# Fitting a minibinder to Hypoxic response protein 1

The site on Hypoxic response protein 1, from Planctomycetia, poses a problem of mixed chemistry. Its largely helical surface sets aliphatic and aromatic side chains among polar and charged ones, so a binder has to cover greasy groups while leaving polar groups with either water or a partner.

Target sequence: MKKNESVTKIMSANPVSIGQNEPVSAARKLLDEKGIHHLPITDGDQLVGILTSNDFLRVSFGEFGNQDARSLDAILDHTYKLADLMNADPVSIGSHDTVRDAATILANHNFHSVPVVDGARLVGIVTSSDLIQYLLDQY

Starting minibinder, 91 residues: SKRERVVDALVRRVKPVAQDPALKEAGVAELTEEQMRRVIREVLPEYLRDKAAEEGKTPEEVMPEPENLPPELLPRVLMRLLMLAQRLRAQ

Backbone model:
């Protein structure tokens, strides 16, 4: 494995993200219906937080699993902002950091992805699956 | 009492939300104020016990001010009201 290989070689550029002022229900739909595990929250092009499916479990989705999606979305949008649910200080890596740096972060934490930033600008995301695919490509 | 002032504050917050078209269609707007108060009086002690356990405090120590309700309390009440409305329609 090359020590200096850039994380940008393996990252998903143009990651699915959502603006900080968009409705919570829009974030729920992206996480639930698109099958993604993590959702960067932005202010313009700047990364300001990250949201996961687990963040919604804390608002009692498990007790209401049979609820109509329209009713759930109405409750979410009347009662929460994205800032109320998101991690506002997400671990990230720089666009000049290495694949090893991304792997180290993911190995030492219990989350599945790390955003890639250039300054504060969101430029990509690296998932555990990206790293596994990178390893597979080395065979 | 402070508890009843919190119940009153929650009723005031619930009533306009119950008029949302999705919640109205689900029957939440058809619930009476007495039904809303009953649900809130069930939910509030549950919330306080959970919060107190999380913070290592007593329920009295975590009782919110009516003017500054925790953001997670209103959705918990609304979810329980939705469950009640759906149960009543199934009867």
């Amino acid at each position: 494995m090359k020590k200096n290989e850039s994380v940008t070689k393996i990252m998903s550029a143009n990651p699915v993200s959502i603006g900080q002022n968009e409705p919570v229900s829009a974030a729920r739909k992206l996480l639930d219906e698109k099958g993604i595990h993590h959702l960067p929250i932005t202010d313009g092009d700047q990364l300001v937080g990250i949201l996961t499916s687990n963040d919604f479990l804390r608002v009692s989705f498990g007790e209401f699993g049979n609820q109509d999606a329209r009713s759930l979305d109405a409750i979410l949008d009347h009662t929460y902002k994205l800032a109320d649910l998101m991690n506002a200080d997400p671990v990230s890596i720089g666009s000049h950091d290495t694949v090893r740096d991304a792997a180290t972060i993911l190995a030492n934490h219990n989350f599945h992805s790390v955003p890639v930033v250039d300054g504060a600008r969101l430029v990509g995301i690296v998932t555990s699956s990206d790293l596994i695919q990178y390893l597979l490509d080395q065979y | 009492s402070k508890r009843e002032r919190v119940v009153d504050a929650l009723v005031r917050r619930v009533k306009p939300v119950a008029q949302d078209p999705a919640l109205k269609e689900a029957g939440v707007a058809e619930l009476t104020e007495e039904q809303m108060r009953r649900v809130i009086r069930e939910v509030l002690p549950e919330y306080l016990r959970d919060k107190a356990a999380e913070e290592g405090k007593t329920p009295e120590e975590v009782m919110p001010e009516p003017e500054n309700l925790p953001p997670e309390l209103l959705p918990r009440v609304l979810m329980r009201l939705l469950m009640l409305a759906q149960r009543l329609r199934a009867q």

All structures and effects here came from a model's assessment of the predicted interface, not from measurement. Each round mutated the parent, meaning the best design up to that point.

## The second helix and the loop before it

Round 1 combined D20Q and L23F. Binder D20, in the loop, lay against target H78 and hydrogen-bonded to it, while L23, in helix 2, rested on target S71, A74 and I75. The calculation strongly disfavored the pair. No reliable binding arrangement emerged. A disturbed hydrogen bond or crowding by the new ring could have been responsible, but the two could not be separated.

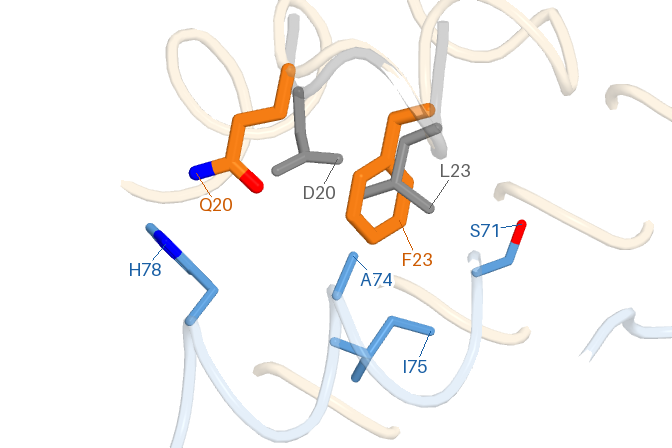
D20Q and L23F are shown with target S71, A74, I75 and H78, with old side chains in gray, new ones in orange and target residues in blue. Each close-up shows one of several predicted models, with close polar atoms joined by dashes; the description keeps to bonds found in a majority of the models.

In round 2, A26G changed a helix 2 alanine that only grazed target S71. This mutation was heavily disfavored, and the binder's placement became uncertain. With so little contact at stake, the likelier cause was that glycine's flexibility loosened the helix.

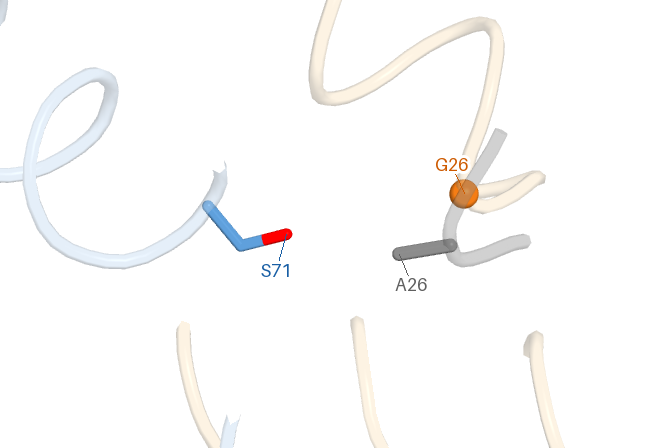
A26G is shown beside target S71.

Round 3 tried L23H, replacing the leucine that lay across target S71, A74 and I75. The calculation disfavored it by a wide margin and gave no dependable complex. A flat, polar ring was probably a poor substitute for leucine on this mostly nonpolar patch.

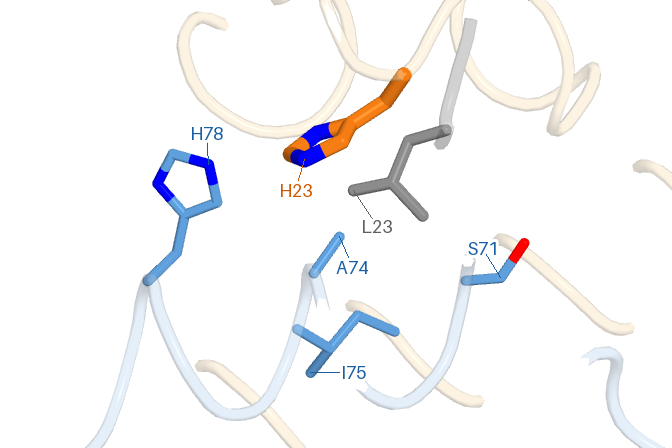
L23H, overlaid on the parent's pose, is shown with target S71, A74, I75 and H78.

Round 4 changed the same leucine through L23V. It too was strongly disfavored, with no trustworthy pose. Valine is hydrophobic but shorter and less suited to helices, which suggested that leucine's reach and shape mattered as well as its greasiness.

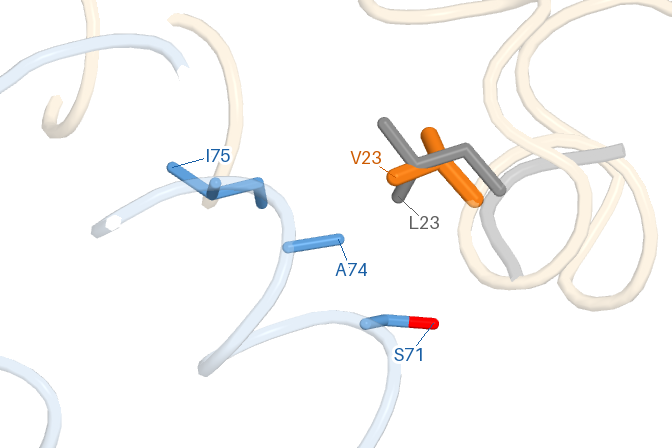
L23V is shown near target S71, A74 and I75.

## The middle of the fourth helix

Round 5 introduced L78M in helix 4, where the leucine leaned on target I75. The calculation was essentially indifferent, and the parent stayed. Methionine kept that contact, plausibly because it offers similar nonpolar bulk. Elsewhere, binder R13 gained a hydrogen bond to the backbone of target H78, while binder P75 lost contact with target Y80.

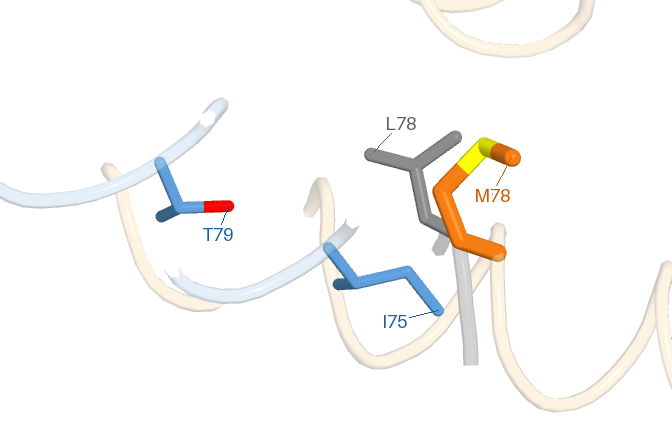
L78M is shown with target I75 and T79.

Round 6 paired L78F, again opposite target I75, with M83F, at a helix 4 methionine that brushed target Q67. Neither favored nor disfavored, the pair was not kept. Binder F78 still met target I75, and F83 only skimmed target E63 and Q67. Binder P71 picked up target Y80 and binder P75 reached target I75, but binder L74 left target T79, so gains and losses may have cancelled.

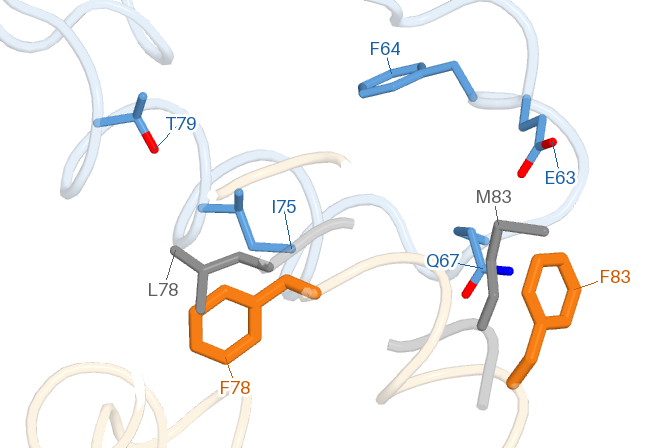
L78F and M83F are shown with target E63, F64, Q67, I75 and T79.

## Around the edges of the site

Round 7 made V17N in helix 1, where the valine sat against target H78. The result was sharply disfavored, and the model could not place the binder with confidence. Asparagine probably took away a nonpolar support for the histidine ring.

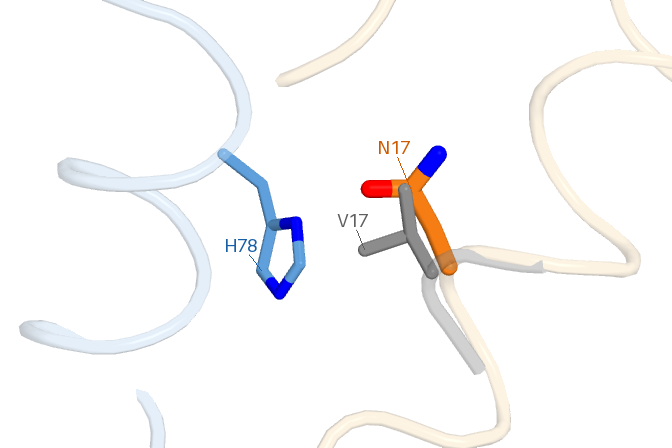
V17N, overlaid on the parent's pose, is shown beside target H78.

In round 8, A22M accompanied M83Y. The helix 2 alanine had touched target R70, and the methionine had lightly met target Q67. Together they were strongly disfavored. No convincing complex remained to explain why, and added bulk at either position could have contributed.

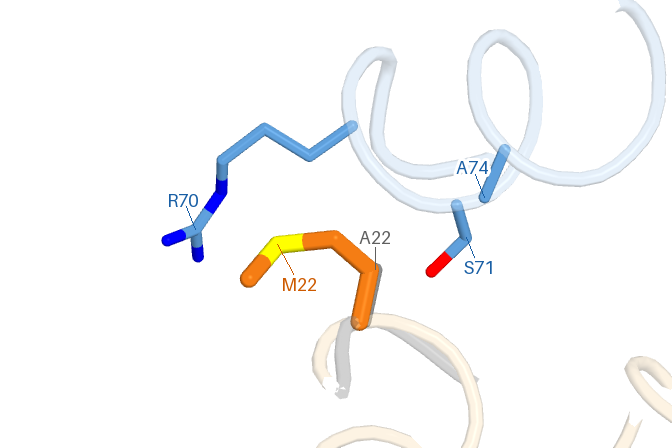
A22M is shown with target R70, S71 and A74.

Round 9 placed E72Q and L82F in helix 4. Binder E72 had hardly reached target Y80, whereas L82 nestled against target Q67 and S71. The calculation heavily disfavored this variant and left its docking unresolved. Crowding by phenylalanine was a plausible cause, although neither mutation was tested alone.

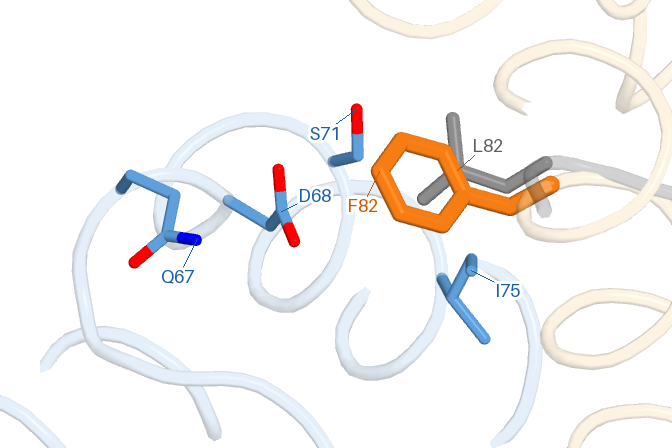
L82F is shown with target Q67, D68, S71 and I75.

## Opposite target S71 and the H78 to Y80 stretch

Round 10 joined A26V, at the alanine grazing target S71, to P75Q, at a helix 4 proline lying on target T79 and Y80. The calculation favored this pair, and it became the parent.

Binder V26 still made only glancing contact with target S71. Binder Q75, however, hydrogen-bonded to target Y80 and the backbone of target V59, and lay against target F61 and Y80. Binder R13 also gained a hydrogen bond to the backbone of target H78, while binder P71 and L82 picked up target Y80 and I75, respectively. These contacts pointed to the longer reach at position 75, though a contribution from valine could not be excluded.

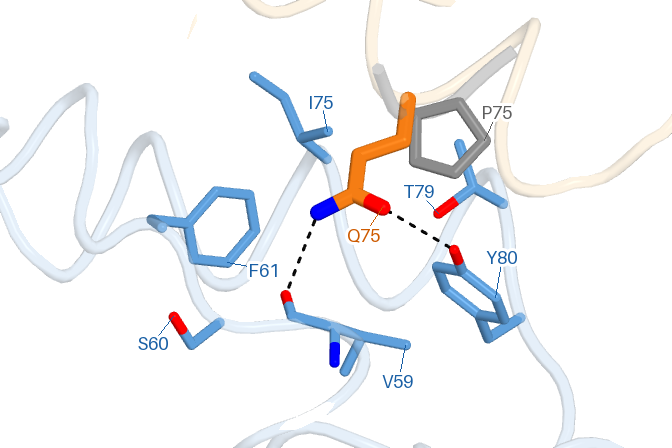
P75Q is shown with target V59, S60, F61, I75, T79 and Y80.

Round 11 applied V17T and V26Y to this new parent, changing the valines that supported target H78 and skirted target S71. The combination was disfavored. Binder T17 retained the histidine contact and Y26 reached target D68, but binder L82 lost target S71 and I75. The large tyrosine may have shifted the interface, or threonine's polarity may have carried a cost.

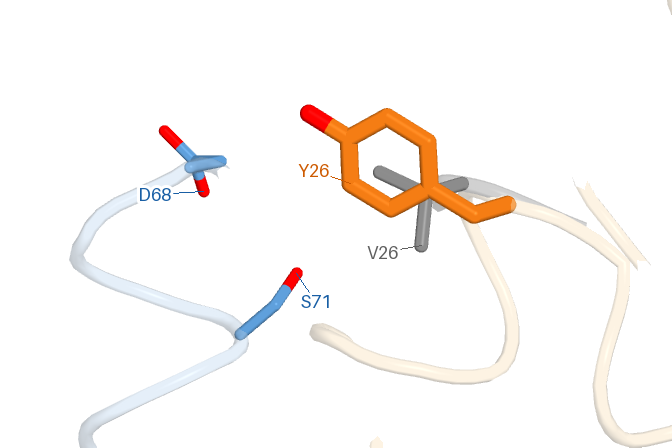
V26Y is shown near target D68 and S71.

Round 12 combined V17T with R13L, altering both the valine against target H78 and the helix 1 arginine bonded to that residue's backbone. The calculation disfavored these mutations too. Binder T17 again touched the histidine, while L13 found no stable partner. The lost hydrogen bond was a reasonable explanation, but V17T appeared in both disfavored pairs and remained a suspect.

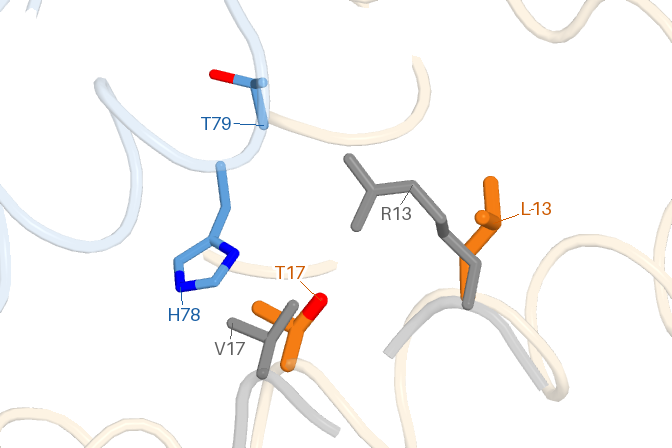
R13L and V17T are shown with target H78 and T79.

## The rim near target R70 and F64

Round 13 tested A22T at the alanine beside target R70. The calculation showed no real preference, so alanine stayed. Threonine kept that contact and added target A74, a reminder that extra contact need not improve a design.

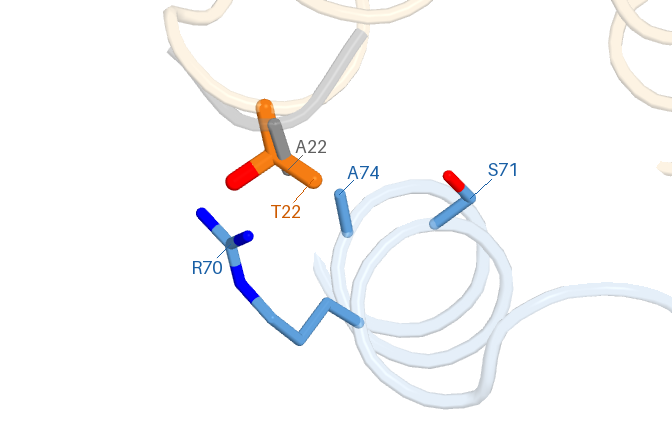
A22T is shown with target R70, S71 and A74.

In round 14, M83Q replaced a methionine that, in the current parent, rested on target F64. The variant came out about level and was not adopted. Glutamine only brushed target F64 and Q67, suggesting that close packing from this position contributed little.

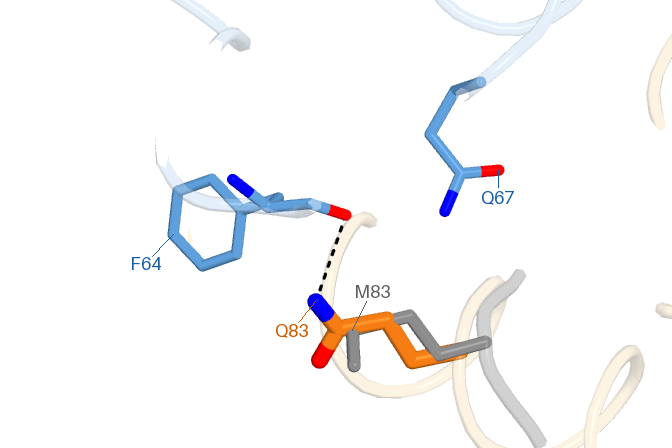
M83Q is shown beside target F64 and Q67.

Round 15 put a negative charge next to target R70 through A22D. It was neither favored nor disfavored, leaving the parent in place. Aspartate lay against the arginine and made a backbone hydrogen bond to target S71, but formed no salt bridge. Binder E25 already paired with that arginine, perhaps leaving little for another acid to add.

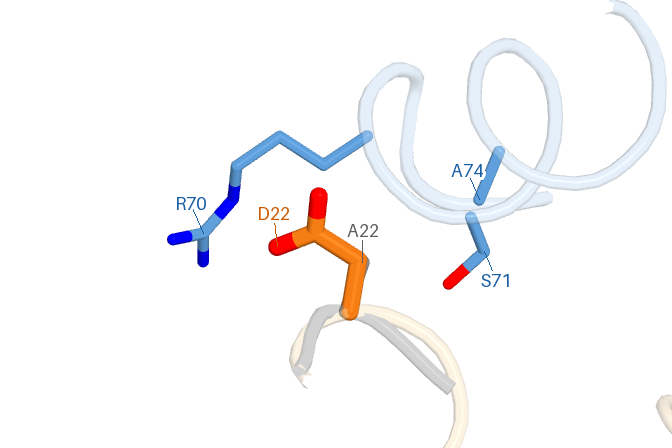
A22D is shown with target R70, S71 and A74.

## Around target Y80 and H78

Round 16 made E72Y at the glutamate on the fringe of target Y80. The outcome was practically unchanged, and the mutation was dropped. Tyrosine only skimmed target R58 and Y80, so its ring probably stayed too exposed to help.

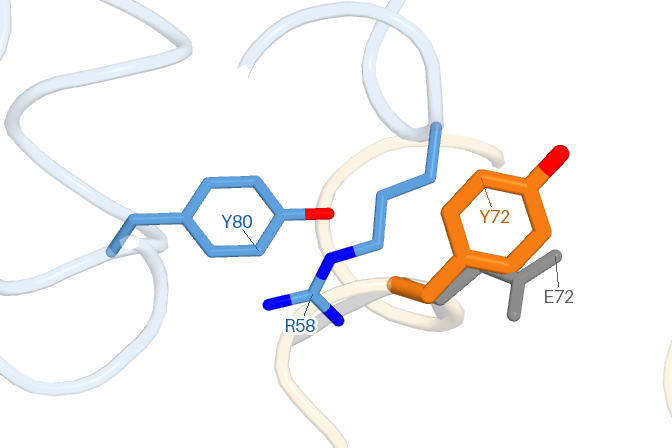
E72Y is shown near target R58 and Y80.

Round 17 brought together D20F, at the aspartate bonded to target H78, and A22Q, at the alanine touching target R70. The calculation strongly disfavored them, and no credible pose survived. Phenylalanine cannot supply aspartate's hydrogen bond, and position 22 had tolerated other polar residues, so D20F was the likelier, though unproven, cause.

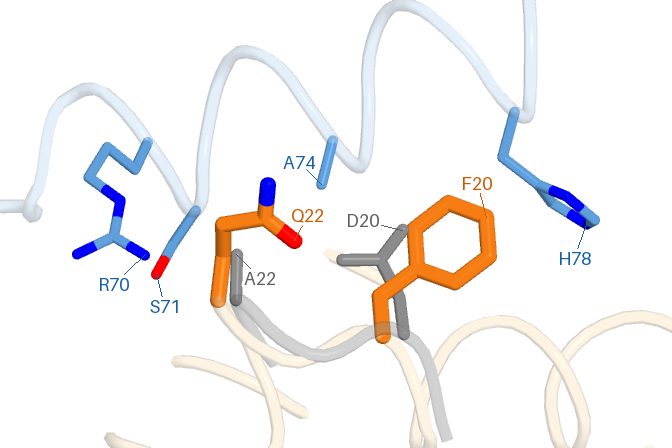
D20F and A22Q are shown with target R70, S71, A74 and H78.

Round 18 tried Q75F, replacing the glutamine that touched target F61 and hydrogen-bonded to target Y80 and the V59 backbone. This mutation was favored by the calculation and carried forward.

The ring settled among target V59, F64, L72, I75, L76, T79 and Y80. Binder P71 also gained contact with target D84, and binder M79 with target Q67. Filling this largely hydrophobic pocket apparently outweighed the lost hydrogen bonds. Glutamine had reached polar groups that proline did not, but phenylalanine seemed to match the pocket's lining better.

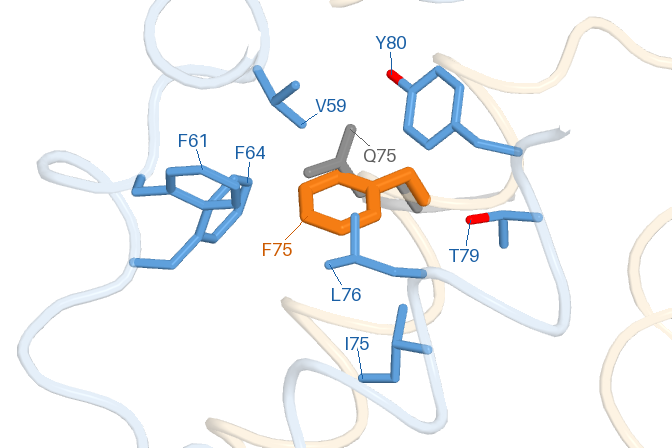
Q75F is shown with target V59, F61, F64, I75, L76, T79 and Y80.

## The interface as a whole

The best design came from round 18. It differed from the start by A26V and P75F, was strongly favored over it, and had a confidently predicted interface.

Final sequence: SKRERVVDALVRRVKPVAQDPALKEVGVAELTEEQMRRVIREVLPEYLRDKAAEEGKTPEEVMPEPENLPPELLFRVLMRLLMLAQRLRAQ

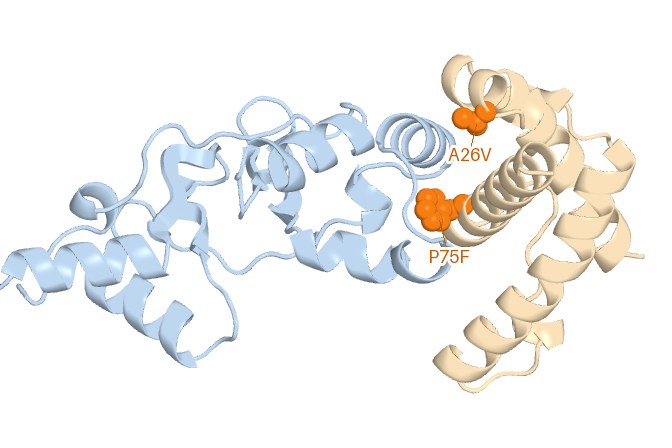
The whole final complex is shown with the target in pale blue, the binder in pale orange and the side chains of A26V and P75F as orange spheres.

The predictions favored a hydrophobic face on binder helix 4, with phenylalanine at position 75 filling the pocket between target V59, F64, L76 and Y80. Binder L78, M79 and L82 covered target I75 alongside it. Position 78 accepted other large nonpolar residues, whereas an aromatic at 82 appeared only in a strongly disfavored pair. In helix 2, the predictions preferred leucine at 23 over shorter or polar replacements, and alanine or valine at 26 over glycine.

Around target H78, the favored binder arrangement was a nonpolar valine at 17, with hydrogen bonds from D20 and R13, although the evidence for those two came from paired mutations. Binder E25 and Q86 supplied polar links to target R70 and Q67 that were never varied. Single substitutions at binder positions 22, 72 and 83 made little difference. For predicted affinity, the lesson was to fill the hydrophobic pocket while avoiding glycine at 26, asparagine at 17, replacement of L23 and loss of the hydrogen bonds to target H78.